User: Which surface of dihydroorotate dehydrogenase (fumarate) does this 66-residue minibinder cover?

Target: MAPQINISPPLLNTSSPWATTQSDLSNLYALPSTGAVSTRTSFLTTGFPDDPSIHQHAFISPSSSLNTYGYSPHPLPYYLTSIKSILAASDQPQRKPFIISITGSDEEVVSCISLISKWTSENSIIAYAEINLSCPNIPDKPPPAYSSPALCKYIASLKNLQATSEVDIVPIGVKTPPYTYQLQFDELISAVEQYPGVISFITATNTLGNSLFLTNDVDDGLKPVINSAAGTGVGGLAGESIHPLSLGNVFTIRRMLDASANGDVKDIVIIGAGGVRDSEGYKRMRKAGAVAVGVGTAFGRDGIEVFDRILKSD

Starting binder: MTELERKEKKLEERAIKQFAASLEFYMKEFYDPETPEGKAMAEELKRLRDKRLEKFLEMARKGKIF

In silico complex, binder last:
């Protein structure tokens, strides 16, 4: 059986540009209405090469966004140091977990999770790892979360780490892209069924790739609202525009996990994310089968107040 | 120097600065470089860093980042 997670209250920020710095994380951690705090996605050994001229973000409506961001400019050690500092300054240092978002090759991810697990053990820190296999803004290769063989390579390596590690390995989750047809869901479920007891949670969903928004400027005519590395302005769509798609993903994944003959697969929980900005979106995600709900675009738009707004609606 | 070559050099300079800072931090915070275990981990981190840098440079040469 995979390690269990607990997010109470069942509301958190997603791995997003608004969780990039220690200050961002500290503000989220202090807030009673968040039950966990997610970091922006990092690599083990380096920051992502950030360039504001091609890594940009825009709100394309009051409730939706488009971005061409890559991963964090800070590597994993920055987040470990930041979290330790936040907890040392806190009067409630074990109140809620951090979800440390990481990416890379299977070798890099195994090393990240090994380091996180040794670090949590040595410092008595509660944290989970979330593997981002679904960022649409890294061109050239389809995200590994679309392929059962690719997912299986990660999960098999993590099973070996769990079996050989001297310390308990932290709960491991996978952040999935918004799937749009049955084979994509089949690939995900096949992978977790092949290696049961490794994955503790699925965060559904990341942003929708290959999205474009054009603006009409009287001086410049019709053009992309943001720039990108390829110069096209094509990026990841987030916010209310993808809420029905993300909601359908949560519902479908929950049903398929529940239909598995394996109890360890049935025990996998879902964090629902995509277009939640109010209590009604929160309730829809919970009803669809999410044990906790992540907020990205609405947090970026409205700031930290969004979390209290979502929970106070009762 | 071509525009492509200039872009690759800029990426290399940025990546080296970021990699060097990260590796230095690991060696100070998480490993004792005087032990066999620490030396083995330093070599593994170096290998993973070099592979990550090469992947970023490959993407830059193809116009995929920077």
């Amino acid at each position: 059986m995979a390690p269990q997670i607990n997010i109470s209250p069942p509301l958190l920020n997603t791995s997003s540009p608004w969780a990039t710095t220690q200050s961002d994380l500290s503000n989220l951690y202090a807030l009673p209405s968040t039950g966990a705090v997610s970091t922006r996605t990092s690599f083990l050994t380096t920051g992502f090469p950030d360039d504001p001229s091609i890594h940009q973000h825009a709100f394309i409506s009051p409730s939706s966004s488009l971005n061409t961001y890559g991963y964090s400019p800070h590597p994993l050690p920055y987040y470990l140091t930041s979290i330790k500092s936040i907890l040392a300054a806190s009067d409630q240092p074990q109140r809620k977990p951090f979800i440390i978002s990481i990416t890379g090759s299977d070798e890099e991810v195994v090393s990240c999770i090994s380091l996180i697990s040794k670090w949590t053990s040595e410092n008595s820190i509660i944290a989970y790892a979330e593997i981002n296999l679904s960022c649409p803004n890294i061109p050239d290769k389809p995200p590994p979360a679309y392929s059962s063989p690719a997912l299986c390579k990660y999960i098999a390596s993590l099973k070996n780490l769990q079996a050989t590690s001297e310390v308990d390995i932290v709960p491991i989750g996978v952040k999935t892209p918004p799937y749009t047809y049955q084979l994509q869901f089949d690939e995900l479920i096949s992978a977790v069924e092949q290696y049961p007891g490794v994955i503790s949670f699925i965060t559904a969903t990341n942003t929708l790739g290959n999205s474009l928004f054009l603006t009409n400027d009287v001086d410049d005519g019709l053009k992309p609202v943001i720039n990108s590395a390829a110069g096209t302005g094509v990026g990841g769509l987030a916010g209310e525009s993808i809420h029905p798609l993300s909601l359908g993903n949560v519902f479908t994944i929950r049903r398929m996990l529940d239909a598995s003959a394996n109890g360890d697969v049935k025990d996998i929980v879902i964090i629902g994310a995509g277009g939640v900005r109010d209590s009604e979106g929160y309730k829809r995600m919970r009803k669809a089968g999410a044990v906790a709900v992540g907020v990205g675009t609405a947090f970026g738009r409205d700031g930290i107040e969004v979390f209290d707004r979502i929970l106070k609606s009762d | 120097m071509t525009e492509l070559e200039r872009k690759e050099k800029k990426l290399e300079e940025r990546a080296i600065k970021q990699f060097a800072a990260s590796l230095e931090f690991y060696m100070k915070e998480f490993y004792d470089p005087e032990t066999p275990e620490g030396k083995a981990m330093a070599e593994e981190l170096k290998r993973l860093r070099d592979k990550r840098l090469e992947k970023f440079l490959e993407m830059a040469r193809k116009g995929k980042i920077f």

Advisor: Its two helices and tail cover the target's loop from F43 to D51, the region around P77, a helical face carrying E107, E108, L115 and W119, and P139 in another loop. All structures and binding outcomes here come from computation, not experiment.

User: The first step is F to L at binder position 30. What happens?

Advisor: Predicted binding is about the same, so the start remains the baseline, the best design so far. In the first helix, F30 rests against target L80, L115 and W119, whereas the smaller leucine meets P77 and L80. Binder S22 loses its hydrogen bond to the target's T45 backbone, but binder L23 and I65 pick up target P77 and F48, respectively, which may compensate.

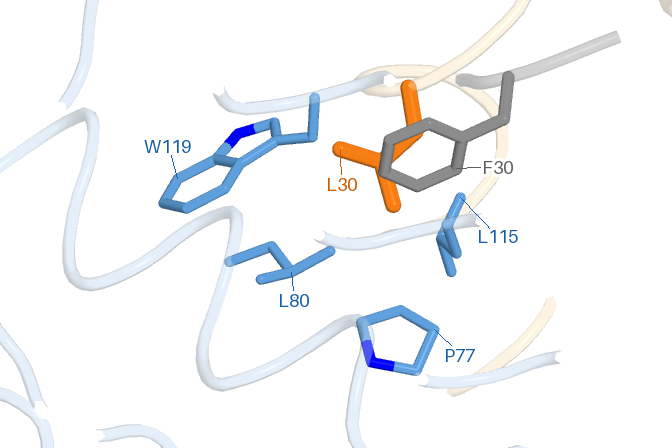
F to L at position 30 beside target P77, L80, L115 and W119, with the old side chain gray, the new one orange and target residues blue. The close-ups each come from a single predicted structure, whose polar contacts are dashed; the text follows the consensus of the predictions, so the two can differ.

User: What about R to Y at position 52, in the second helix?

Advisor: That variant is predicted to bind far more weakly. Arginine lies against target F43 and T46 and forms a salt bridge with E108. Tyrosine yields no reliable pose, perhaps because a neutral ring cannot replace that charge pairing.

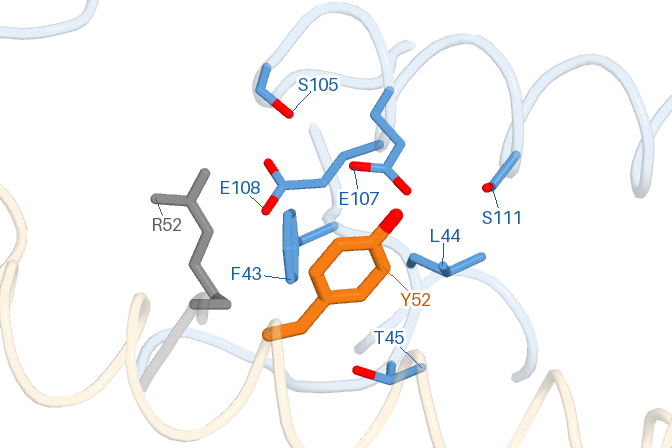
R to Y at position 52, near target F43, E107 and E108.

User: And F to S at position 25?

Advisor: Computed binding hardly changes, and the baseline stays. The first-helix ring touches target P77, while serine makes no lasting contact. Binder S22 loses its bond to the target's T45 backbone, and binder R52 adds packing against target E108. The ring appears dispensable here.

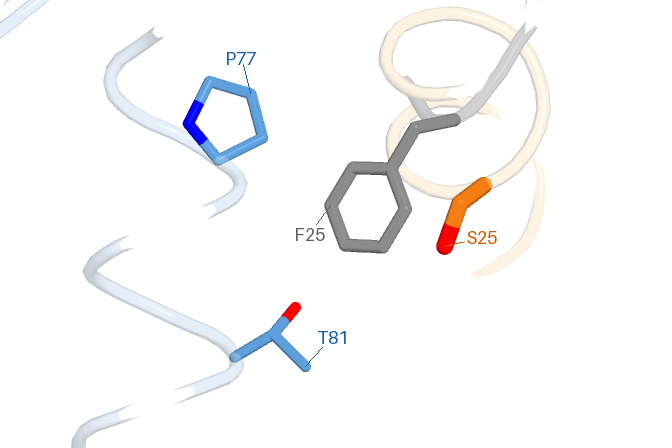
F to S at position 25, with target P77 and T81.

User: How does R to K at position 52 fare?

Advisor: It is computed to be strongly unfavorable, with no dependable placement. Lysine keeps the positive charge, so charge alone seems insufficient. Arginine's longer reach and flat guanidinium group may let it pair with target E108 while covering F43 and T46.

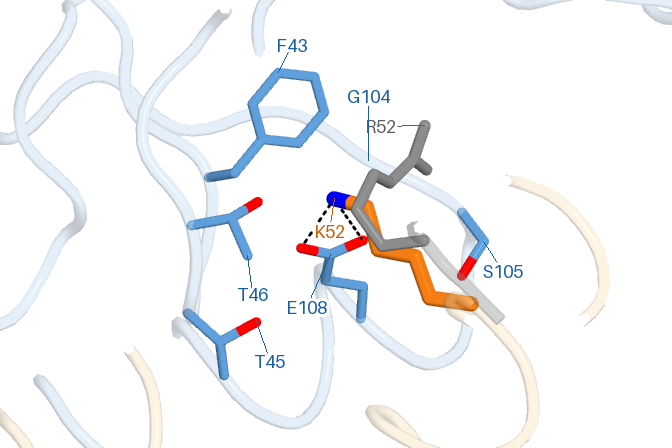
R to K at position 52, beside target F43, T46 and E108.

User: What does L to F at position 48 do?

Advisor: The design is predicted to bind much more weakly. This second-helix leucine sits against target E107. With phenylalanine the pose is uncertain, possibly because the rigid ring fits that space poorly.

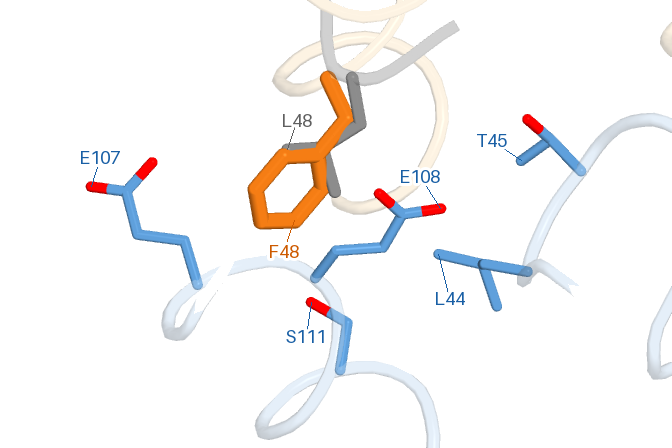
L to F at position 48, near target L44, E107 and E108.

User: And G to Y at position 63, in the tail loop?

Advisor: This replacement is computed to be highly unfavorable. Glycine only grazes target A229, and the variant has no trustworthy pose, so contacts do not explain the loss. The loop may need backbone angles that glycine adopts easily.

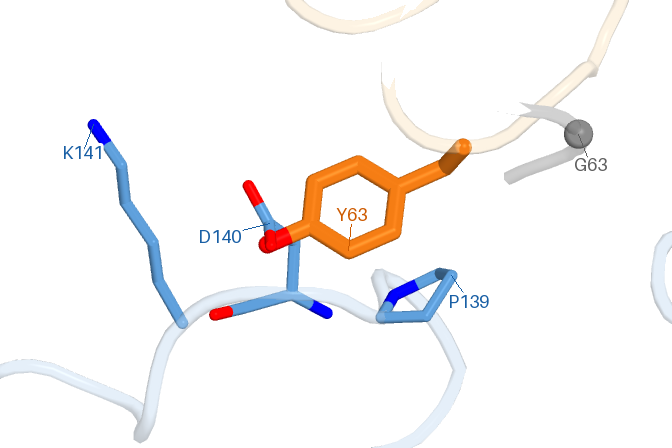
G to Y at position 63, overlaid on the baseline pose beside target P139, D140 and K141.

User: What follows from L to H at position 45?

Advisor: Much weaker binding is predicted. Leucine in the second helix makes a hydrophobic contact with target L44. The more polar histidine probably suits that neighbor poorly, and no clear binding arrangement emerges.

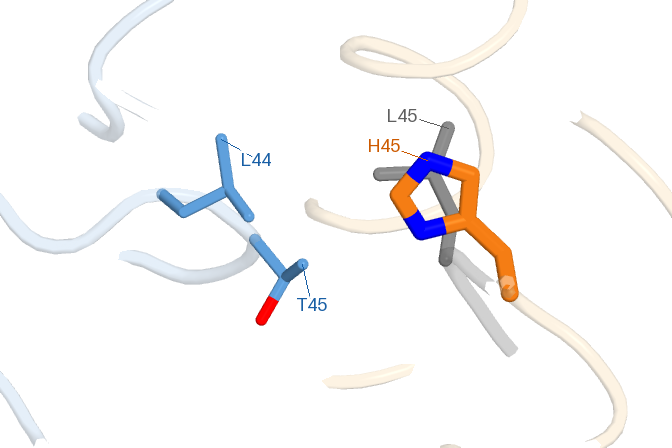
L to H at position 45, overlaid on the baseline pose near target L44 and T45.

User: How about R to H at position 52?

Advisor: It is predicted to bind far more weakly, without a settled pose. Short and mostly neutral, histidine is unlikely to reproduce the salt bridge to target E108. All three replacements here suggest a need for arginine's charge and shape together.

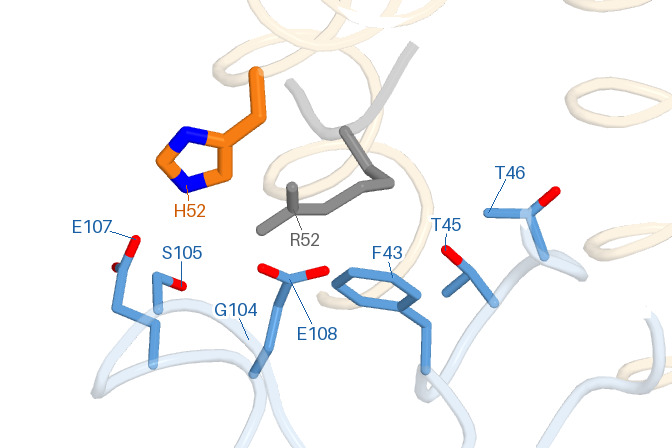
R to H at position 52, overlaid on the baseline pose with target F43, T46 and E108.

User: And L to N at position 45?

Advisor: This step is computed to be very unfavorable and leaves the placement unresolved. Like histidine, asparagine offers polar atoms where leucine meets target L44, which supports a preference for hydrophobic packing.

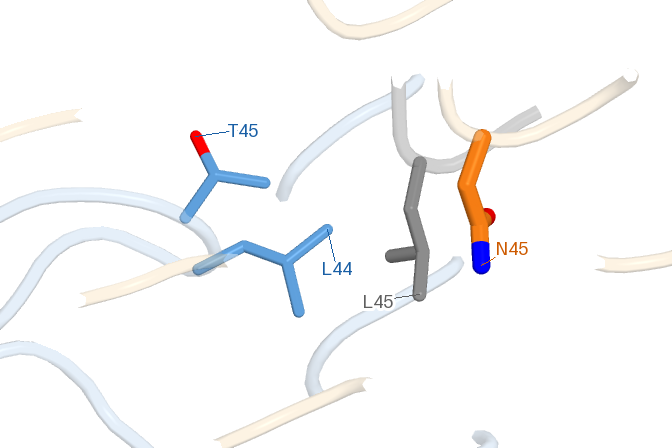
L to N at position 45, overlaid on the baseline pose beside target L44 and T45.

User: What happens with L to D at position 48?

Advisor: The variant is predicted to bind much more weakly, so the start is still the baseline. No pose is reliable, but aspartate would put negative charge where leucine touches target E107, inviting repulsion. Given the phenylalanine result, both shape and nonpolar character may matter.

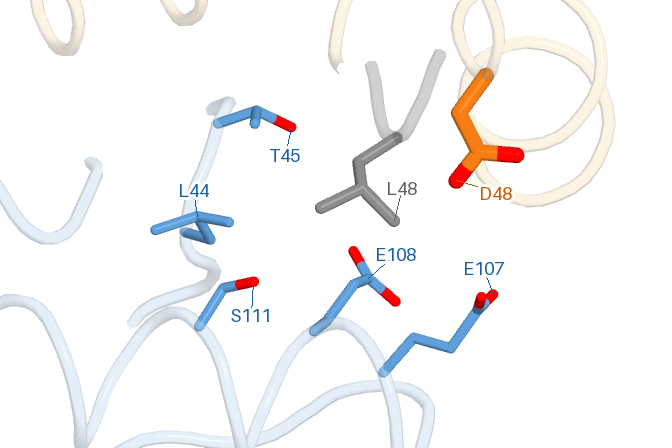
L to D at position 48, overlaid on the baseline pose near target E107, E108 and S111.

User: What about F to W at position 56, in the second helix?

Advisor: This design is predicted to bind far more tightly and becomes the baseline. Tryptophan keeps phenylalanine's contacts with target F43, T46, F48 and P49, and its larger ring also reaches G47. Binder R14 gains a hydrogen bond to the target's F48 backbone, while binder Q18 meets target T46 and bonds to the G47 backbone. Binder F19 and F30 release target T46 and L80, respectively. A closer fit along the loop plausibly outweighs those losses.

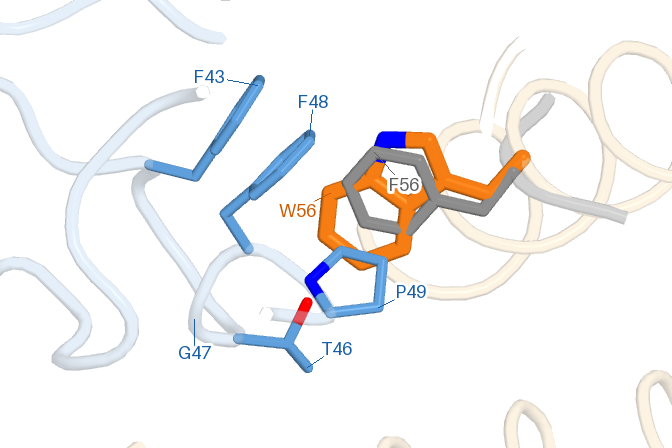
F to W at position 56, with target F43, T46, G47, F48 and P49.

User: With W56 in place, what does F to L at position 30 do?

Advisor: Now it is computed to be strongly unfavorable, and F30 stays. Phenylalanine contacts target L115, K118 and W119, while leucine meets P77 and L80 and the binder shifts. Binder L23, Y26 and M27 gain target T45, Y78 and P77, respectively, but the new loop contacts of binder R14 and Q18 disappear. The ring may hold the orientation those bonds need, which would explain why a replacement tolerated earlier is costly here.

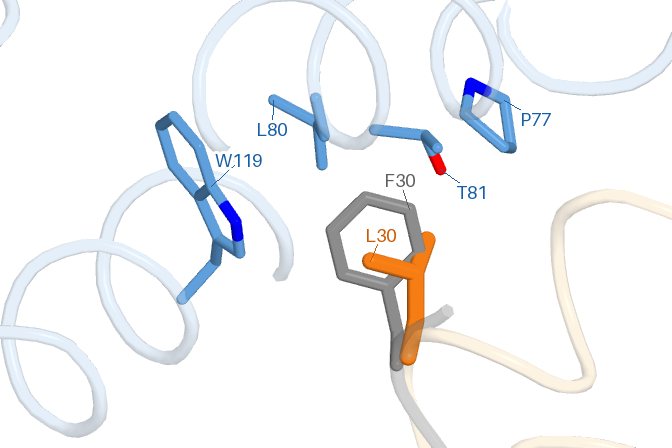
F to L at position 30, with the old binder overlaid on the new pose near target P77, L80, T81 and W119.

User: And R to F at position 49?

Advisor: Tighter binding is predicted, and F49 joins W56 in the baseline. The second-helix arginine lies against target T45, whereas phenylalanine meets T46, whose methyl group may suit a nonpolar ring. Binder Q18 adds a hydrogen bond to that threonine, and binder F30 and L48 gain target E122 and E108, respectively, so the benefit may be partly indirect.

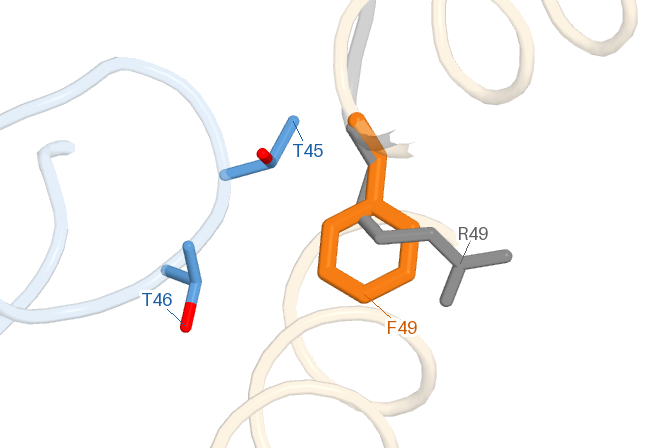
R to F at position 49, beside target T45 and T46.

User: What if the next step is W to F at position 56?

Advisor: Predicted binding is essentially unchanged, and the baseline keeps W56. Phenylalanine retains target F43, F48 and P49 but gives up T46 and G47. Binder A15 now touches target T46 and hydrogen-bonds to it through its own backbone. With binder F49 present, the larger ring seems less important.

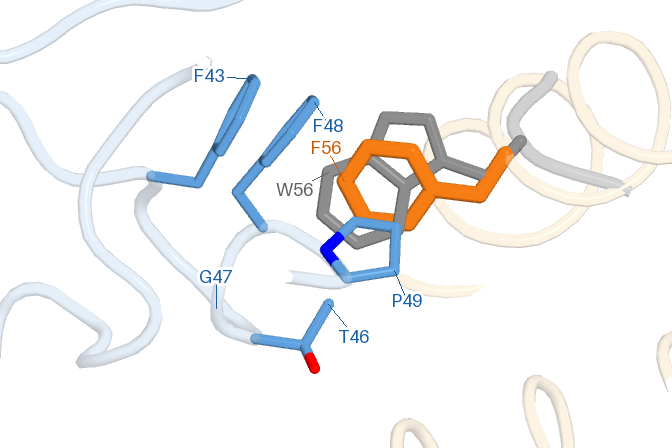
W to F at position 56, near target F43, T46, G47, F48 and P49.

User: How does L to F at position 11 fare?

Advisor: It is computed to be roughly neutral, so leucine stays. Either side chain reaches target P49 from the first helix. A salt bridge appears between binder K7 and target D51, without evident benefit.

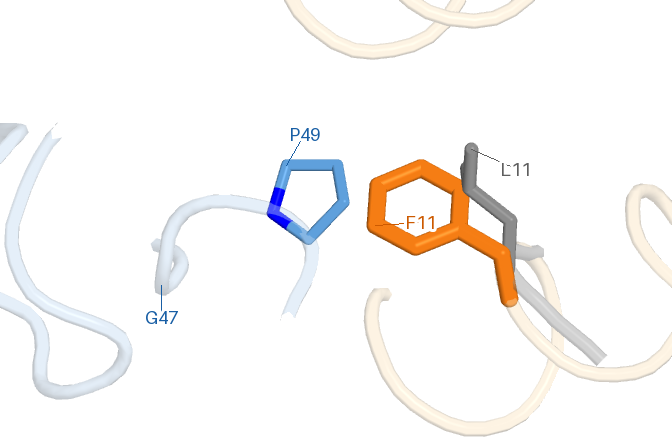
L to F at position 11, with target G47 and P49.

User: And E to M at position 37?

Advisor: That variant is predicted to bind far more weakly and is not kept. The second-helix glutamate only brushes target K118, and methionine gives no convincing pose. Lost charge attraction is possible, but so slight a contact does not explain the drop.

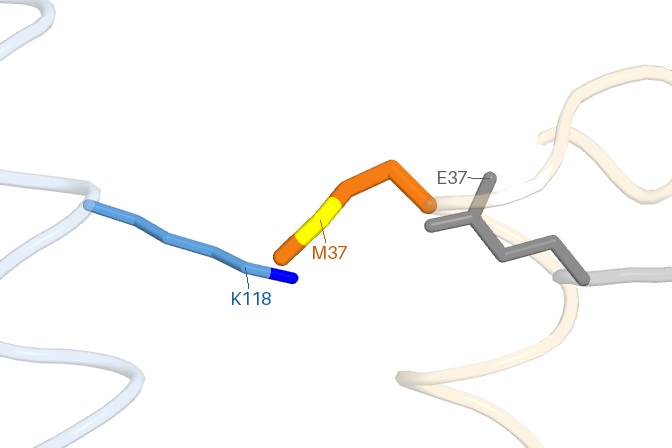
E to M at position 37, overlaid on the baseline pose beside target K118.

User: Which design is best overall?

Advisor: The one carrying R to F at position 49 and F to W at position 56, which is predicted to bind far more tightly than the start, with a confidently modelled interface.

Its sequence: MTELERKEKKLEERAIKQFAASLEFYMKEFYDPETPEGKAMAEELKRLFDKRLEKWLEMARKGKIF

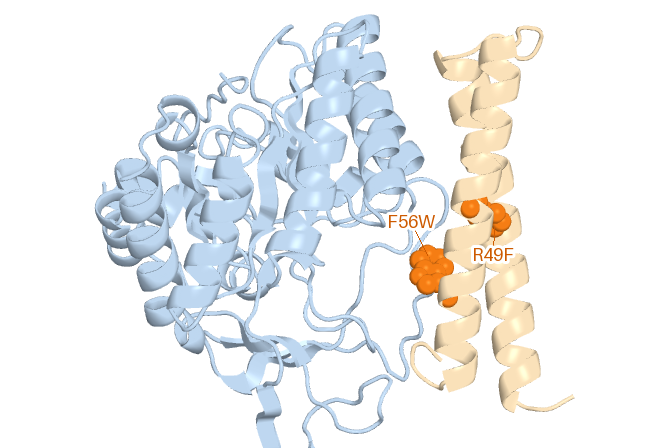
The whole final complex, with the target pale blue, the binder pale orange and side chains that differ from the start as orange spheres.

User: What does this target want from a binder?

Advisor: The predictions favor close coverage of the target's F43 to P49 loop, with aromatic rings at binder positions 49 and 56 and hydrogen bonds from binder Q18. They favor arginine at 52 for target E108, leucine at 45 for target L44, and leucine at 48 beside target E107. Once W56 is present, they also prefer phenylalanine to leucine at 30, against target L115 and W119.

Binder positions 11 and 25 tolerate the replacements tried. The predictions argue against polar side chains at 45, an acid or a bulky ring at 48, and giving up R52. They also disfavor tyrosine at 63 and methionine at 37, even though the original residues scarcely reach the target.